The binder covered a surface of the exonuclease domain-containing protein from Pseudomonadota formed by a helical stretch and the loops around it. This surface was largely nonpolar in the middle, with charged residues along its edges.

Target sequence: MRLTRPSNRSTPPFIDVEASGLGRGSYPIEVGIILADGSRHCWLIRPAEHWTHWDPTAEAIHGISQARLGALGRLPAEVAALLNRHLAGQTVYSDAWGNDMPWLAKLFDEAGVPQRFRLESVRALLDDVQVAAWHPTKERLAKALCCVRHRASGDAMLLQQTWLEVGYVHSHAA

Starting minibinder, 63 residues: MKKKITQKEYEDLLKEYEKNFMELIKNSSLDEDEYYWAWNKFALIMQDLLYDDFDEDDFFFRR

Co-folded model of the target and the binder:
């Protein structure tokens, strides 16, 4: 049985990062990835002892308490190693590159190892028509997928589904 | 004091700085790991330097 349409382009991997808030000293608290094959991974990050920023407004949105991070989070070094294991030598994409770039950098700095993959904006994958369609498509799919978006990996899946949708609609224009 | 930039303006500025930083180090004798490490340090510095330029209303958790 054929479950997917044949394609000449590989599906990009996507990443989504949740943080202690916006602001000076903010840090990542959860990272989710979806790989080219559709497999997903999600890890809570136990804050380093000197990571002290916390925005209660952000907590109201992402729903992750500091107590839960301390009890269930993996060490920064462990999460960095897992990201490198899955993504080494690849480019992973984000639709919030300006936030995710420094949050990942903070994770890898704490871990003491280099980030062995490139992080890029999803805008690098899109033509002007697809850029214009991105946000409306993502919002429509977010509504349809709300029950699977409990974790950062669900948000990463949303990004990949959005890329597939905008690419399918416009893949035959050229 | 109250300079505001949009998320797009912030990301455009970061991309310009990334391009200039990578151009500056392209002729160094860094290996691949050292290259990624240099990029990591660049990203940390940029967050520290550019945070106060954010329009916090535009950056409120857009996930």
């Amino acid at each position: 049985m054929r479950l997917t349409r044949p394609s000449n382009r590989s599906t990009p991997p996507f990443i989504d990062v949740e943080a202690s808030g916006l602001g000076r000293g903010s840090y990542p608290i959860e990272v989710g990835i979806i790989l080219a094959d559709g497999s997903r991974h999600c890890w809570l990050i136990r804050p380093a002892e000197h990571w002290t920023h916390w925005d209660p407004t952000a907590e109201a949105i992402h729903g992750i308490s500091q107590a839960r991070l301390g009890a269930l989070g993996r060490l920064p070094a462990e999460v960095a190693a897992l990201l490198n294991r899955h993504l080494a030598g690849q480019t992973v994409y984000s639709d919030a590159w300006g936030n995710d770039m420094p949050w990942l950098a903070k994770l890898f700095d704490e871990a003491g190892v280099p980030q062995r993959f490139r992080l890029e904006s999803v805008r690098a994958l899109l033509d002007d028509v697809q850029v214009a369609a991105w946000h409306p498509t993502k919002e429509r799919l977010a509504k349809a997928l709300c029950c699977v978006r409990h974790r950062a990996s669900g948000d990463a899946m949303l990004l990949q589904q959005t890329w597939l949708e905008v690419g399918y609609v416009h893949s035959h224009a050229a | 004091m109250k300079k505001k930039i949009t998320q797009k303006e912030y990301e455009d500025l970061l991309k310009e700085y990334e391009k200039n930083f990578m151009e500056l180090i392209k002729n160094s004798s860094l290996d691949e790991d050292e290259y990624y490490w240099a990029w990591n340090k660049f990203a940390l510095i940029m967050q520290d330097l550019l945070y106060d330029d954010f329009d916090e209303d535009d950056f409120f958790f857009r996930r």

The binder's first helix lay against target W97, G98 and M101. Its second ran past target M101, P102 and A105 and reached the G112 to P114 loop, while a binder loop and the short third helix met target L22 to R24. All structures and outcomes here came from a structural model, and are plausible predictions that no experiment has checked. Each mutant was built on the current lead, initially the starting design, and compared with it.

## Mutant 1: Y10F/E11K/D52F/R63L

Binder Y10 hydrogen-bonded to the target backbone at G98, and E11 at W97 and G98. D52 formed a salt bridge with target R24, and R63 only grazed the target. The mutant was much less likely to bind, by the model, and could not be placed reliably. Removing several polar contacts at once may have been responsible, but no single substitution could be blamed.

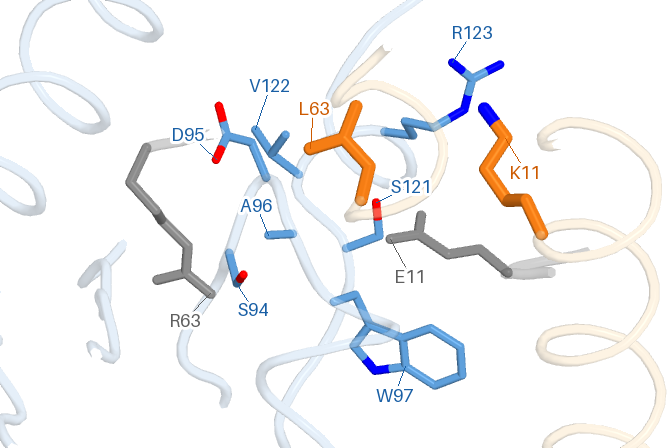
R63L and E11K laid onto the earlier pose near target D95, W97 and R123, with old side chains gray, new ones orange and target residues blue. Throughout, dashed lines are the polar contacts of just the one model drawn; the text goes by what most predictions agree on, which may be fewer bonds.

## Mutant 2: F60W

Binder F60 made only glancing contact with target L22. The model rated the mutant more likely to bind, and it became the current lead. W60 rested against target L22, A58 and I61, suggesting that the larger indole reached a nonpolar patch that phenylalanine could not span. Binder Q47 also gained a hydrogen bond to target S26.

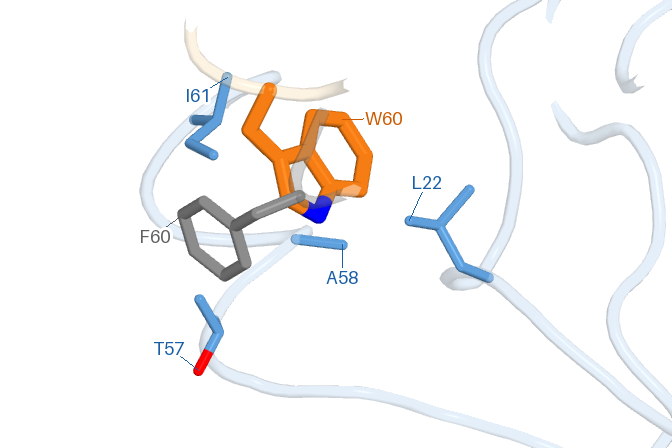
F60W beside target L22, A58 and I61.

## Mutant 3: N20E/N40A/F54Y/R63I

Binder N20 had no stable contact, N40 touched target A105 and hydrogen-bonded to Q115, F54 lay against target L22 and N99, and R63 paired with target D16 and E18. Binding became less likely in the model. The pose shifted, and I63 settled among target D95, V122, R123 and W134. A40 lost the hydrogen bond and Y54 left the interface, which may have outweighed those new contacts.

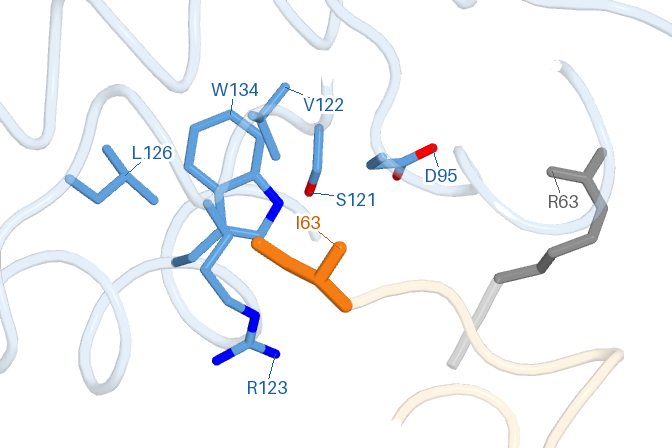
R63I near target D95, V122, R123 and W134, with the old binder laid onto the new pose.

## Mutant 4: W37L

Binder W37 covered target G112, V113 and P114. With leucine there, predicted binding was far less likely. L37 kept V113 and P114 but lost G112, and the pose moved. The broad ring probably steadied the second helix against this loop.

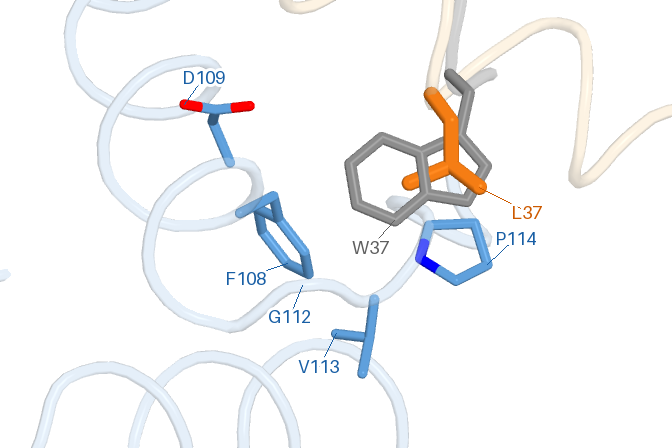
W37L beside target G112, V113 and P114.

## Mutant 5: Y51W

Binder Y51 lay over target G23 and R24. The modelled likelihood of binding was essentially unchanged, so the current lead stayed. W51 added contact with target L22, but either aromatic ring seemed adequate for this loop.

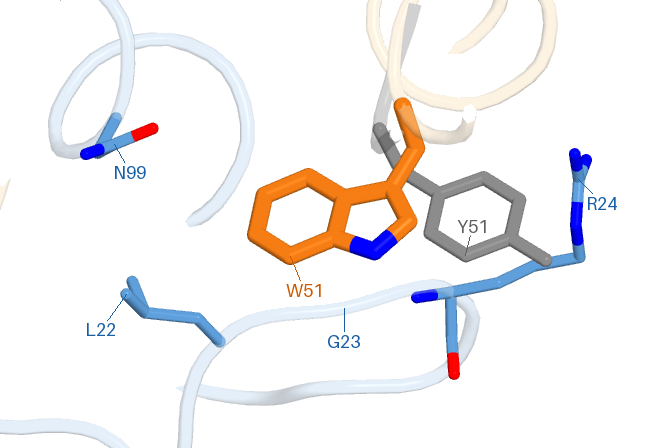
Y51W beside target L22, G23 and R24.

## Mutant 6: E11I/R63E

Binder E11 hydrogen-bonded to the backbone of target W97 and G98, and R63 paired with target D16 and E18. By the model, this mutant was less likely to bind. In a shifted pose, E63 formed a salt bridge with target R123, while I11 only brushed its old partners. Isoleucine has no hydrogen-bonding side chain, a plausible cost, though neither substitution was tested alone.

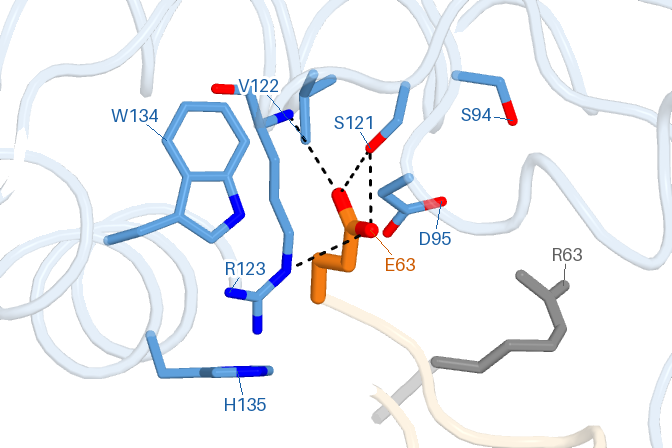
R63E near target D95, S121, R123 and H135, with the old binder laid onto the new pose.

## Mutant 7: L14I/Q47E/F54D/F59L

Binder L14 touched target W97, G98 and M101, while Q47 met target S26 and P102. F54 and F59 both contacted target L22 and N99, with F59 also reaching A96 and W103. The predicted chance of binding fell sharply. E47 found a salt bridge with target K106, but I14 kept only W97, and D54 and L59 had no lasting contacts. The loss of nonpolar contact probably dominated.

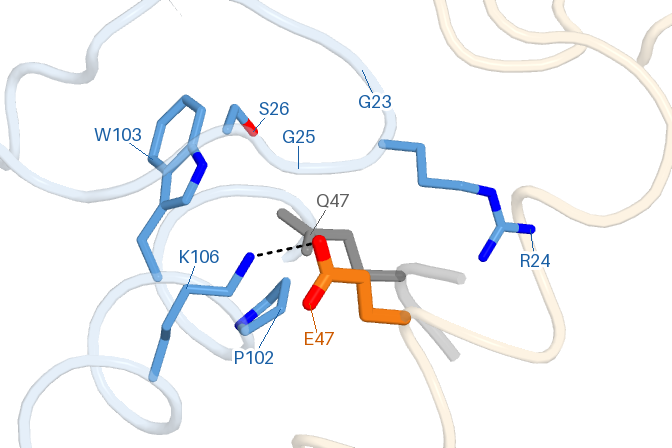
Q47E near target S26, P102 and K106.

## Mutant 8: R63H

Binder R63 formed salt bridges with target D16 and E18. The model found the mutant about as likely to bind, and it was not kept. H63 instead hydrogen-bonded to the backbone of target D95 and touched A96, so the terminal salt bridges appeared replaceable.

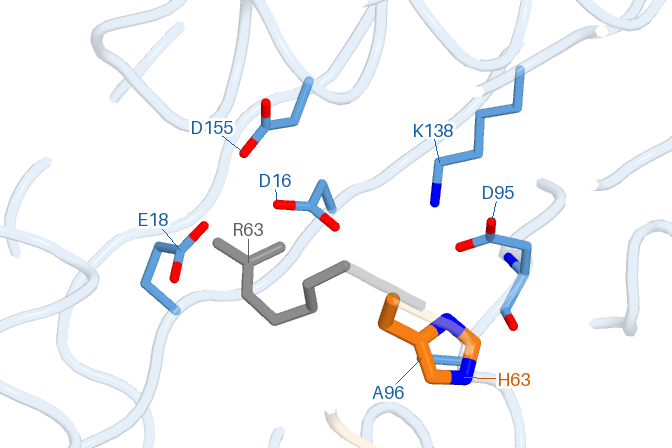
R63H among target D16, E18, D95 and A96.

## Mutant 9: E11K/W39F

Binder E11 engaged the backbone of target W97 and G98, and W39 leaned on target M101. This pair left the binder much less likely to bind, by the model. F39 still touched M101, whereas K11 held no stable contact. That pointed toward the charge reversal, since lysine cannot accept hydrogen bonds from backbone amides, but the smaller ring could also have contributed.

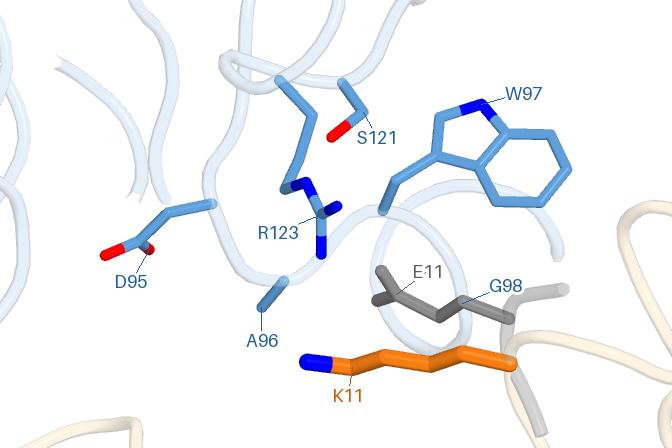
E11K near target W97, G98 and R123.

## Mutant 10: F59N/R63Y

Binder F59 sat among target L22, A96, N99 and W103, and R63 paired with target D16 and E18. The model judged binding less likely. Neither new residue held a contact, and binder F54 and W60 both lost target L22. F59 may have supported this whole aromatic cluster.

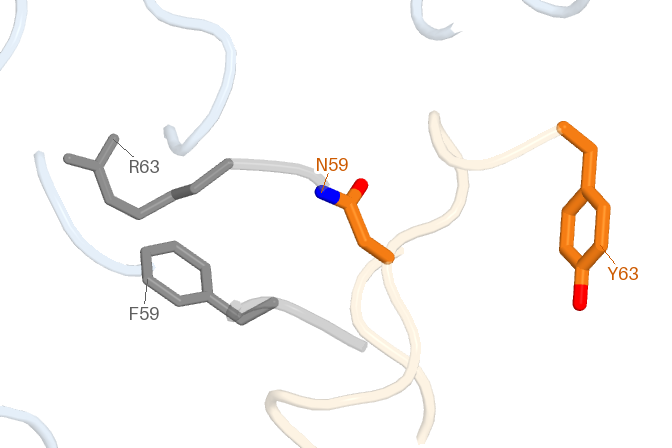
R63Y and F59N, with the old binder laid onto the new pose and no target residue close enough to draw.

## Mutant 11: L14A/K15E/A43S/Q47I

Binder L14 and A43 touched target M101, with L14 also on W97 and G98. K15 paired with target E120, and Q47 hydrogen-bonded to target S26. The mutant came out less likely to bind in the model. A14 retained only W97, E15 switched to target R123, S43 kept M101, and I47 touched target P102 without the S26 bond. Thinner packing and the missing bond were both possible causes.

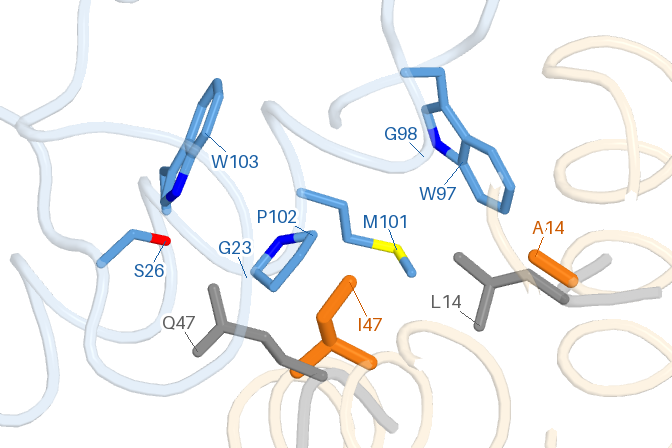
Q47I and L14A near target S26, W97, M101 and P102.

## Mutant 12: E16K/W39Y

Binder E16 had no stable target contact, and W39 rested on target M101. The computed likelihood of binding rose, and both substitutions entered the current lead. K16 remained unengaged and Y39 kept M101. Binder N40 and Q47 gained hydrogen bonds to the target backbone at A105 and S26, respectively. The second helix may have seated better, though the effects of the two substitutions could not be separated.

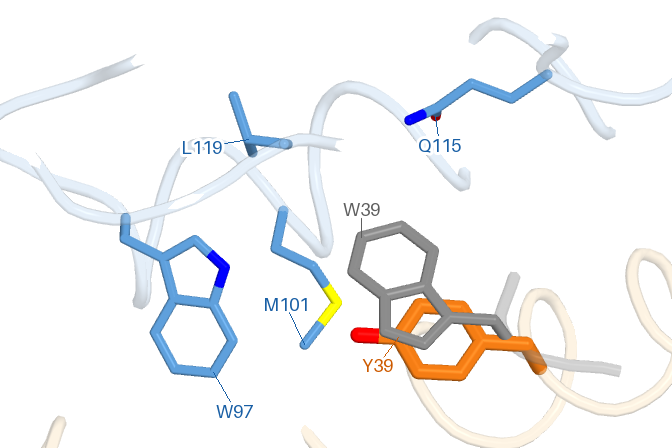
W39Y near target W97, M101 and Q115.

## Mutant 13: D48N

Binder D48 had a backbone hydrogen bond with target R24. The substitution left binding about equally likely, by the model, and was not adopted. N48 preserved the bond, suggesting that the negative charge was dispensable.

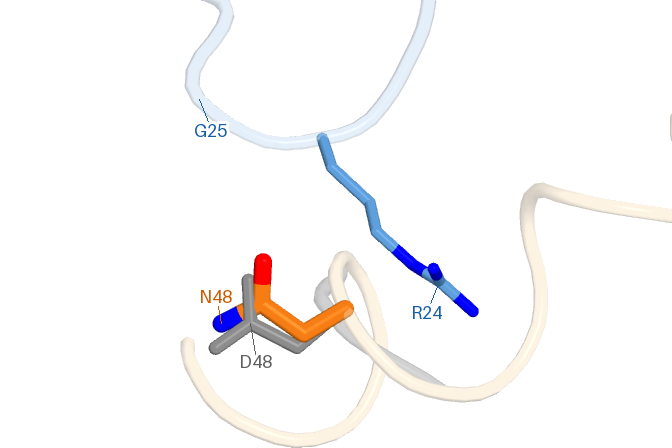
D48N beside target R24 and G25.

## Mutant 14: W37L

In the current lead, binder W37 touched target D109 as well as G112 to P114. Leucine again made binding less likely in the model. L37 had no persistent contact, and the bonds from binder N40 and Q47 to the target backbone disappeared, consistent with W37 holding the helix in place.

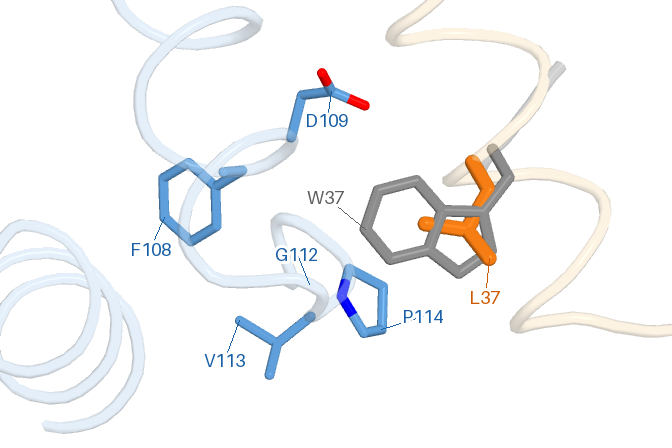
W37L near target D109, G112, V113 and P114.

## Mutant 15: N40F

Binder N40 lay against target A105 and hydrogen-bonded to its backbone. The model made this mutant far less likely to bind and found no dependable placement for it. Phenylalanine could not make that bond and was probably too bulky for the space between the helices.

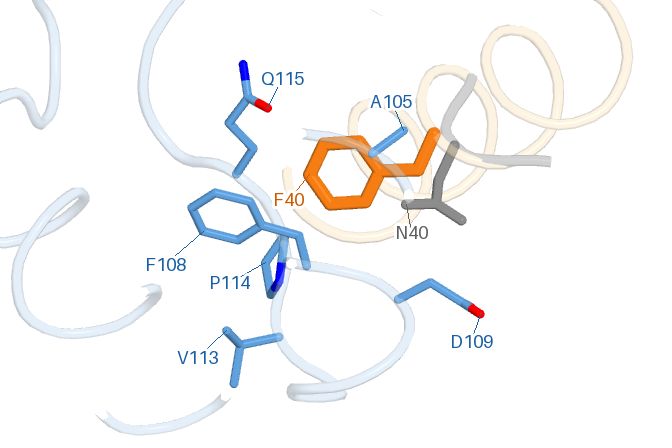
N40F near target A105, F108 and Q115.

## Mutant 16: W37M

Binder W37 spanned target D109 and G112 to P114. With methionine, the binder was predicted to be less likely to bind. M37 merely grazed G112, and binder N40 and Q47 again lost their bonds to the target backbone. Like leucine, methionine apparently lacked the flat surface this site favored.

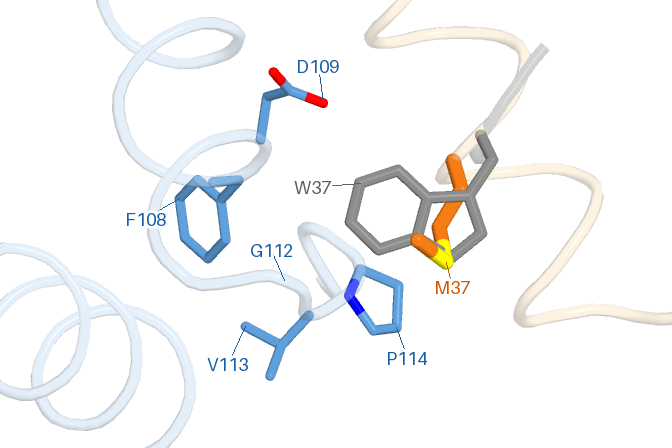
W37M near target D109, G112 and P114.

## Mutant 17: E18F

Binder E18 touched target W97. The modelled chance of binding dropped. F18 still met W97, but the salt bridge between binder K15 and target E120 was lost. Glutamate may have helped orient the nearby lysine, although the contacts did not settle the cause.

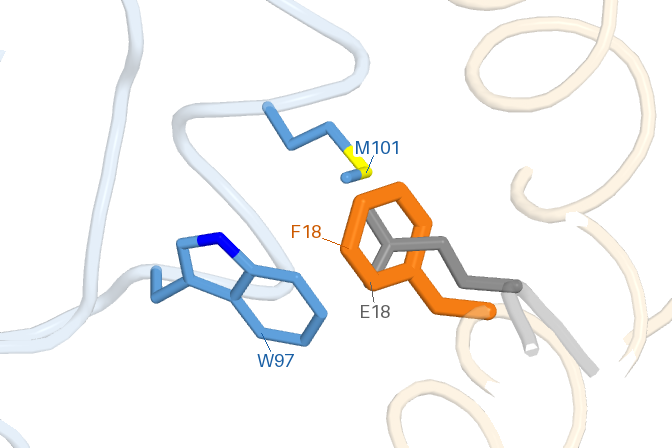
E18F beside target W97 and M101.

## Mutant 18: L14Y/E18V/F42V/D48W

Binder L14 contacted target W97, G98 and M101, and E18 also met W97. F42 brushed target M101, and D48 had its backbone bond with target R24. By the model, binding was much less likely, and no trustworthy pose emerged. Tyrosine may have crowded the space that L14 filled, but the other substitutions left that uncertain.

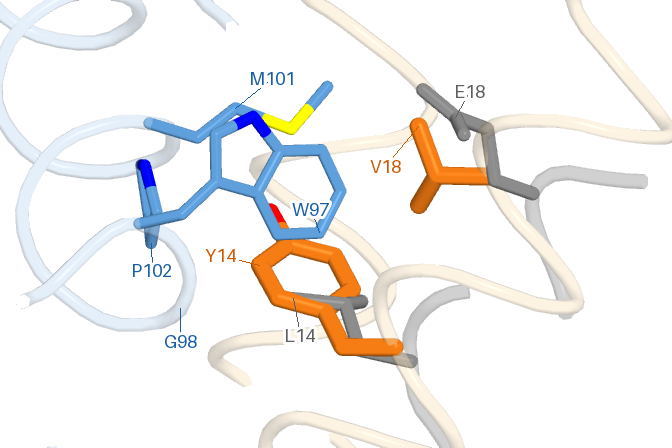
L14Y and E18V near target W97, G98 and M101.

## Mutant 19: Q7Y/Y36A/Y51W/R63Y

Binder Q7 hydrogen-bonded to the backbone of target D95, Y36 touched target P114 and Q115, and Y51 covered target G23 and R24. R63 paired with target D16 and E18 and bonded to the V17 backbone. This mutant was more likely to bind, by the model, and became the current lead. Y7 lay against target A96 and hydrogen-bonded to the backbone at A96, G98 and N99. A36 kept P114, W51 kept G23 and R24, and Y63 had no stable contact. The new Y7 bonds offered a plausible explanation, but Q7Y was never tested alone.

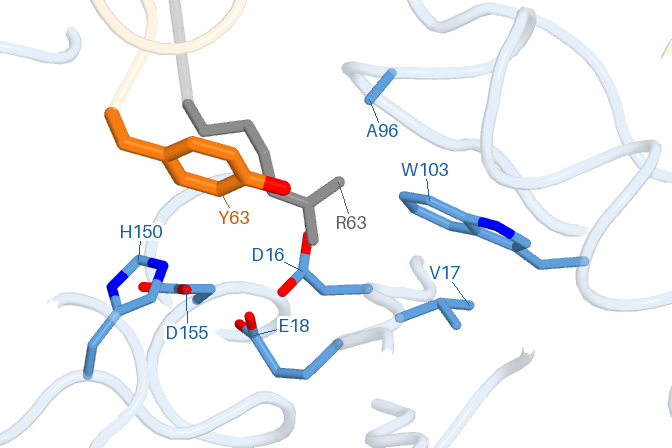
R63Y near target D16, V17 and E18.

## What the predictions favor

The best design was mutant 19, which carried Q7Y/E16K/Y36A/W39Y/Y51W/F60W/R63Y and was far more likely to bind than the starting design, by the model.

Final sequence: MKKKITYKEYEDLLKKYEKNFMELIKNSSLDEDEYAWAYNKFALIMQDLLWDDFDEDDFWFRY

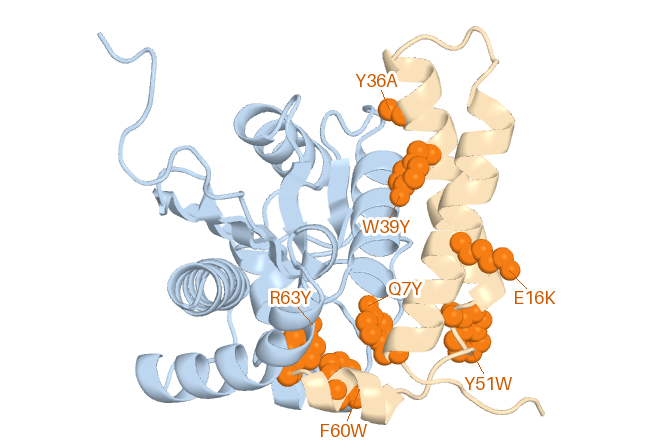
The final complex, with the target pale blue, the binder pale orange and the side chains that differ from the start as orange spheres.

The clearest predicted preferences came from single substitutions. They favored tryptophan at binder 37 over the target's G112 to P114 loop, tryptophan at 60 against target L22, A58 and I61, and a compact hydrogen-bonding asparagine at 40 beside target A105. Glutamate was preferred to phenylalanine at binder 18.

Combined substitutions gave weaker support for binder Y7, Y10 and E11 bonding to the target backbone around G98, L14 and Y39 against target M101, Q47 at target S26, and F54 and F59 around target L22. Binder positions 48, 51 and 63 tolerated some variation.

Overall, the predictions favored aromatic cover on the target's nonpolar patches, with polar side chains bonding to its exposed backbone. They argued against leucine or methionine at binder 37, a bulky ring at 40 and, less certainly, lysine or isoleucine at 11 and the loss of the ring at 59.